Substitutions in a minibinder against an ATP-binding cassette domain-containing protein

The target is an ATP-binding cassette domain-containing protein from Actinomycetota.

Target sequence: MLDCQNLVVTYESTPVLQNLSIYIGAGEIVALTGPSGSGKTTLLRCIAGLEVVESGTILLSGEEITSKPAHLRRIGLVFQDNQLFPHLNVAKNISYSLMVQGTKQKLMDEKVAEVLELVGLTHLSQREVFKLSGGEAKRIAVARALVAQPKVLLLDEPLNGLDKELHARLLADLGTLLRLRGTTTLHVTHDQDEANAIADRVLDIRNLMPH

Starting binder sequence: GPITIEDVQKKLIERPDILEDADAILMDLQREARDDPEKAIKRAEEYAKEYPKAREVLEMMIEAAKALLKSGESVENFLLKLLNFVTLLRSARQ

The predicted pose of the binder on its target:
């Protein structure tokens, strides 16, 4: 499904990605671990089209997307800081892509209700996003990404900063949701127990580069 | 009071007509700010002259970036957050 071949990225002569290769199969959940500053976020940004690769190739379902603009790649990226739309309530955040594409209201309402139930937040549909807790905001950001039906979902530390009980609940719910939908997923985390709990495979970014 | 990232984000949502230009500009500026945030701000001022349709948003962005520079906060991270936001808006419209 997603195939990254020999990716190279350097910041001001400092190597960040050094001939990095990774493959993710269709419907597979892969966790990517490694120390802070090891290039995990840079890799996600390269796959999403938000960072220019100096060399290497990125293929999505056999199509080369290396030079394709980010907004055309059909990749969902959930940022560490969730990036909710501040002027929209929960329902409108989740359905934003459907709304701008002209989806009929009835269908939008059905999709929003479905995904809110999956993330356990049906009661917050009309809530203003500035009133959300961090855990609620993270669940809404994931729900929004899933409604857009991406070919690949990229999660950048999506459960970071949550209290222990909320973290355990969201981890279980997220894993169940991704498997139920068969969503091809790259889940970046520094937490090895989280990685082991959610993923089909766990990779350390340092093992994906020759050096 | 001072312009926040949320103020800029709200304006970007209202202006789908400038998102392609904003994407290109933010890609360039965040890369420059990695090395030299003051130079990135000067380049943003040049972009505001070159792209009159985006001027209002760029001027808001410049004001916010100058405040961050003065307080010692990361201009690069601010611009990266805006780039990510523009990408979300553009992806949704596809």

All structures and binding outcomes here are predictions, with no experiment behind them.

1. Problem: Could you check whether binder Arg90 to Leu gives the target a stronger predicted partner than the parent, the best design so far? Solution: No, a weaker one. In helix 5, arginine rests against target His71 and hydrogen-bonds to it. Leucine keeps the contact but cannot form the bond, which may explain the decline. The starting design remains the parent.

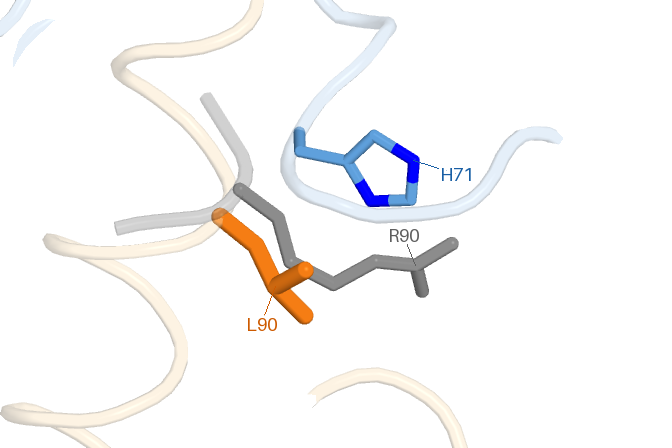
Binder Arg90 to Leu beside target His71, with the old side chain gray, the new one orange and the target residue blue. Each close-up shows one of several predicted models, with close polar atoms joined by dashes; some don't hold up in repeat predictions, and the text doesn't count them.

2. Problem: True or false: the binder with Leu80 to Tyr and Ala92 to Leu is predicted to outperform the parent. Solution: False, they roughly tie, and the parent stays. In helix 5, position 80 trades packing against target Arg45 for a hydrogen bond to target Thr41. Position 92 keeps target Tyr96 and Ser97 and adds target Phe85 and Arg144. The binder shifts, however, and its Arg34 loses a salt bridge to target Glu51, so gains and losses may cancel.

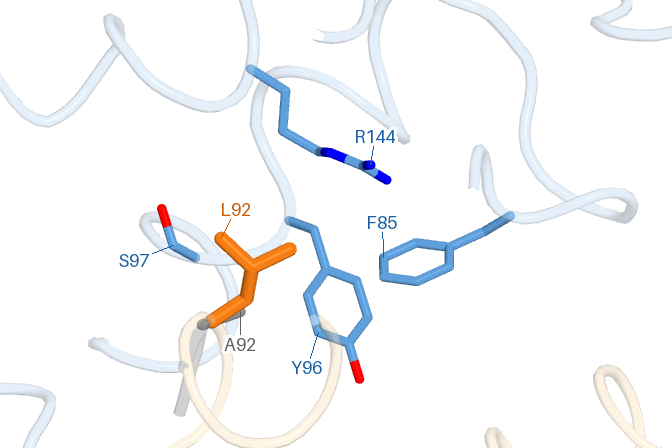
Binder Ala92 to Leu among target Phe85, Tyr96, Ser97 and Arg144, with the old binder overlaid on the new pose.

3. Problem: Pick the word for predicted binding after binder Leu89 to Lys: stronger or weaker? Solution: Weaker, by far, so leucine stays. This helix 5 residue lies against the rings of target Phe85 and Tyr96. With lysine, the binder cannot be placed reliably, plausibly because burying a charge in that hydrophobic patch is costly.

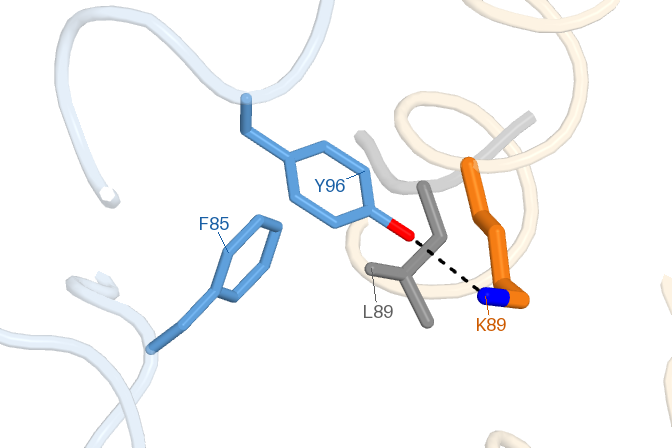
Binder Leu89 to Lys with target Phe85 and Tyr96.

4. Problem: Does binder Arg90 to Ile help or hurt predicted binding? Solution: It hurts badly and is dropped. Arginine hydrogen-bonds to target His71, whereas the isoleucine variant has no dependable bound arrangement. Leucine also loses that bond at less cost, so isoleucine's branching next to the backbone may suit helix 5 poorly.

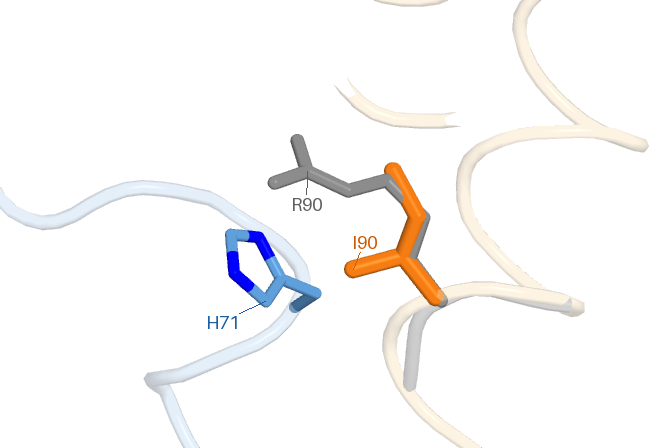
Binder Arg90 to Ile near target His71, with the variant overlaid on the parent's pose.

5. Problem: Is predicted binding lost with binder Met27 to Ala and Arg34 to Ile? Solution: Yes, it declines, and neither is kept. In helix 2, methionine touches target Leu50, while arginine lies against target Tyr11 and pairs with target Glu51. Neither replacement holds a consistent contact, and the binder moves. Shorter side chains probably cannot reach this surface, though the two effects are not separated.

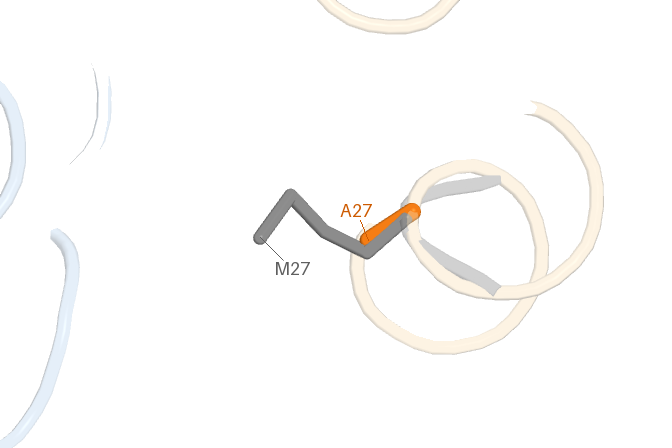
Binder Met27 to Ala, with the old binder overlaid on the new pose and no target residue near enough to draw.

6. Problem: Will Arg34 to Leu let the binder engage the target more strongly in the model? Solution: No, less strongly, so arginine stays. Leucine preserves the packing against target Tyr11 but gives up the salt bridge to target Glu51. Binder Arg31 pairs with that glutamate instead, apparently without making up the loss.

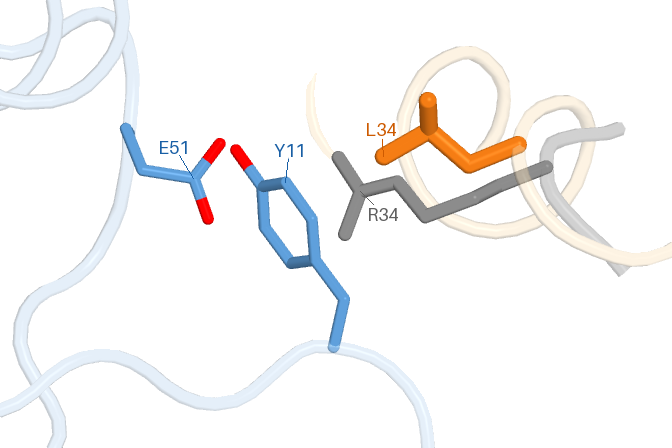
Binder Arg34 to Leu with target Tyr11 and Glu51.

7. Problem: Could you check whether binder Ile13 to Phe gives the target a stronger predicted partner? Solution: Yes, a stronger one, which becomes the parent. From helix 1, isoleucine reaches only target His87. Phenylalanine also meets target Phe85, Leu88 and Tyr96, suggesting that its broad ring better covers this largely aromatic patch.

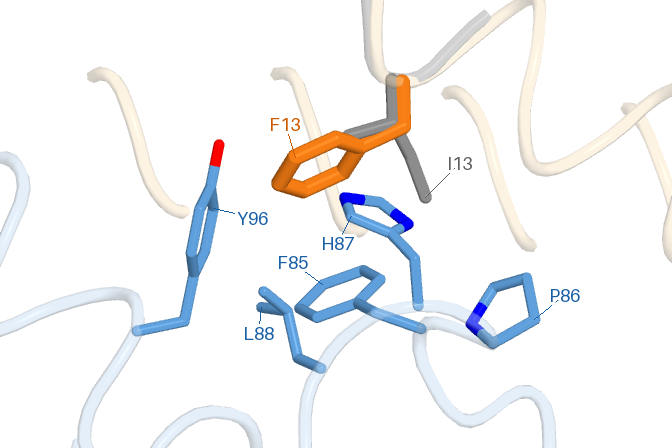
Binder Ile13 to Phe among target Phe85, Pro86, His87, Leu88 and Tyr96.

8. Problem: True or false: the binder with Leu80 to Lys is expected to bind better than the parent. Solution: True, and the substitution is carried forward. Like leucine, lysine lies against target Arg45, but it brings two positive charges together, so this contact does not explain the gain. A new hydrogen bond from binder Gln30 to the backbone of target Leu50 may contribute.

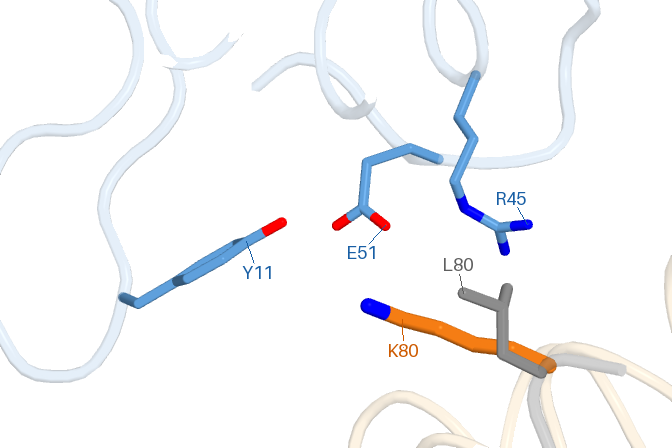
Binder Leu80 to Lys with target Tyr11, Arg45 and Glu51.

9. Problem: Which word fits modelled binding after binder Asp23 to Glu: stronger or weaker? Solution: Weaker, so the parent stands. In helix 2, aspartate only grazes target His71, while the longer glutamate hydrogen-bonds to it. That looks favorable, and the contacts leave the decline unexplained.

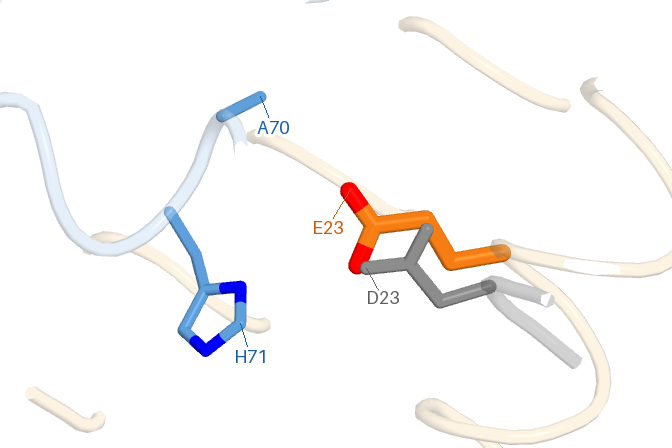
Binder Asp23 to Glu beside target Ala70 and His71.

10. Problem: Do binder Asp35 to Lys and Arg90 to Gln together help or hurt predicted binding? Solution: Neither, and the parent is unchanged. In helix 2, lysine keeps aspartate's contact with target Glu12 while ending the close approach of two negative charges. Glutamine touches target His71 without arginine's hydrogen bond. Relief at one site may offset loss at the other.

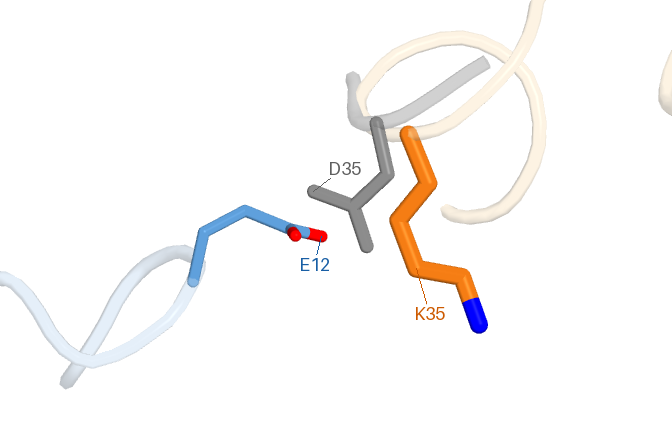
Binder Asp35 to Lys beside target Glu12.

11. Problem: Is computed binding lost with binder Asp23 to Gly and Asp35 to Glu? Solution: Yes, it falls sharply, and both are dropped. Position 23 loses its faint contact with target His71, and position 35 leaves target Glu12. The binder shifts, breaking the hydrogen bonds from its Gln30 to target Arg45 and Leu50. Glycine may loosen helix 2, and glutamate retains a possibly repulsive charge, but neither can be blamed alone.

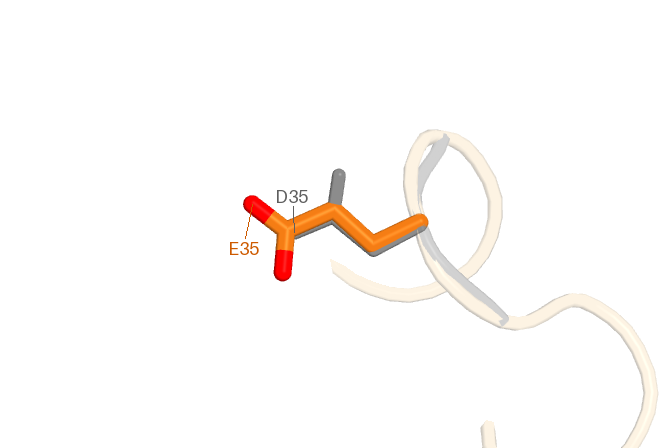
Binder Asp35 to Glu, with the old binder overlaid on the new pose and no target residue within drawing range.

12. Problem: Will Gln9 to Met and Phe85 to Gln let the binder engage more strongly in the model? Solution: No, about as strongly, so the parent stays. In helix 1, position 9 trades a hydrogen bond to target Gln83 and contact with target Pro86 for packing against target Phe85. Binder position 85 also leaves that proline, but keeps target Phe85, touches target Gln83 and hydrogen-bonds to the backbone of target Leu84. The exchange of polar and nonpolar roles appears to balance.

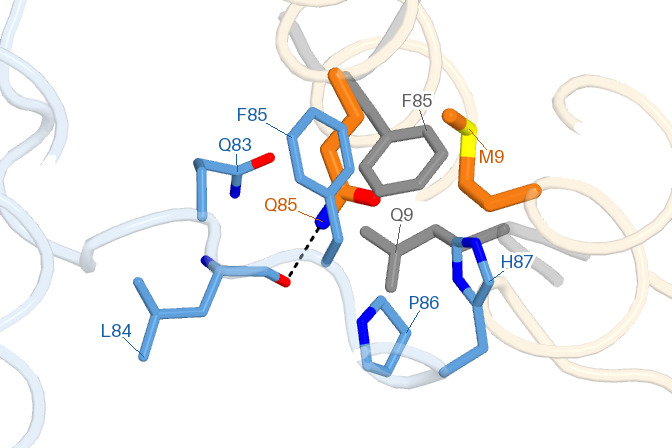
Binder Phe85 to Gln and Gln9 to Met with target Gln83, Leu84, Phe85, Pro86 and His87.

13. Problem: Could you check whether binder Asp35 to Ala with Arg90 to Leu makes a stronger predicted partner? Solution: Yes, and both enter the parent. Alanine just brushes target Glu12 and removes the charge repulsion, while binder Arg31 gains contact with target Val52. Leucine again touches target His71 without a hydrogen bond. Since leucine alone does worse in round 1, alanine may supply the gain, but the parents differ and alanine is never tested alone.

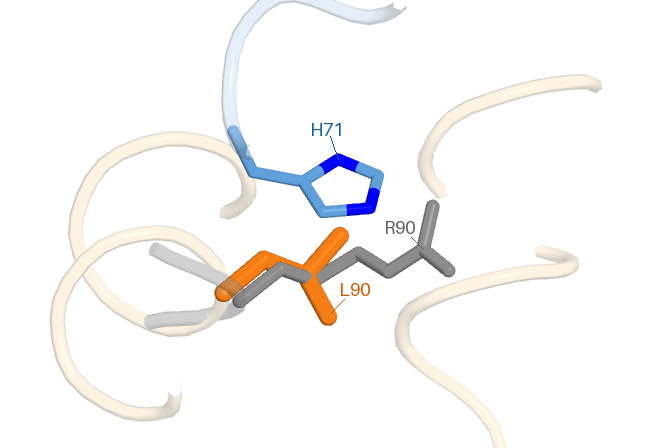
Binder Arg90 to Leu beside target His71.

14. Problem: True or false: the binder with Asp23 to Glu and Ala35 to Lys is predicted to outperform the parent. Solution: True, and both are kept. Where aspartate hardly reaches target His71, glutamate rests against it and hydrogen-bonds to its side chain and backbone, although binder Ser91 largely loses contact there. Lysine makes fuller contact than alanine with the oppositely charged target Glu12. Glutamate alone does worse in round 9, so any benefit from it seems to depend on the accompanying substitutions.

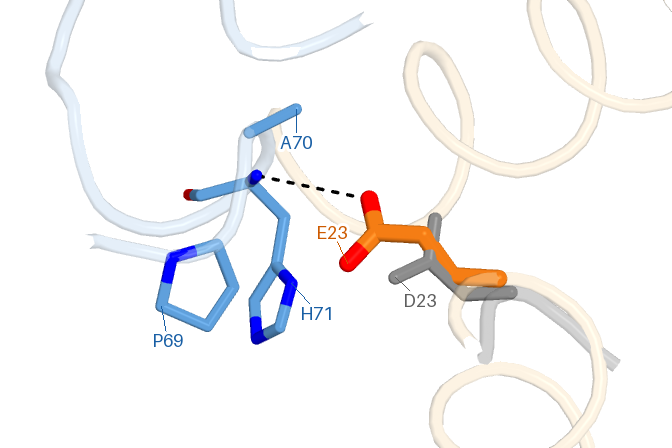
Binder Asp23 to Glu with target Pro69, Ala70 and His71.

15. Problem: Pick the word for expected binding after binder Ser91 to Ala: stronger or weaker? Solution: Neither; about equal, so serine stays. In helix 5, serine skims target Ala70 and His71, while alanine settles against the histidine. The hydroxyl appears to matter little.

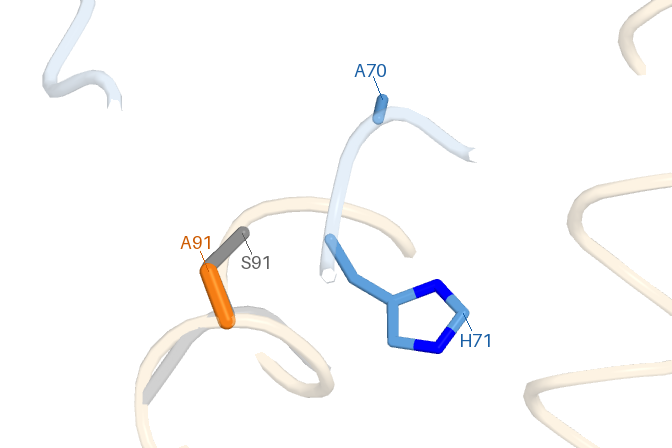
Binder Ser91 to Ala beside target Ala70 and His71.

The best design comes from round 14 and is predicted to bind far better than the start. It carries Ile13 to Phe, Asp23 to Glu, Asp35 to Lys, Leu80 to Lys and Arg90 to Leu.

Final binder sequence: GPITIEDVQKKLFERPDILEDAEAILMDLQREARKDPEKAIKRAEEYAKEYPKAREVLEMMIEAAKALLKSGESVENFLKKLLNFVTLLLSARQ

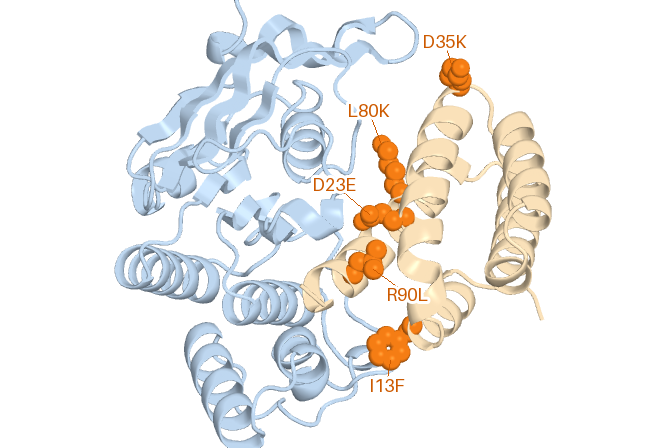
The whole final complex, with the target pale blue, the binder pale orange and side chains that differ from the start as orange spheres.

The predictions favor a hydrophobic center, with binder Phe13, Phe85, Leu88 and Leu89 covering the patch around target Phe79, Phe85 and Tyr96. On the binder, an aromatic ring suits position 13 and leucine suits 89, while 85 tolerates glutamine alongside Met9.

Around that center, they favor binder Arg34 paired with target Glu51, lysine over leucine at binder position 80, and apparently alanine or lysine at 35, facing target Glu12. In the best design, binder Gln30 and Asn84 hydrogen-bond to target Arg45, though neither is varied. Binder Glu23 and Leu90 meet target His71, but are favored only in combinations that lack the acid at 35.

On the binder, the predictions argue against lysine at 89, isoleucine at 90, nonpolar replacements for Arg34, and glycine at 23 combined with glutamate at 35.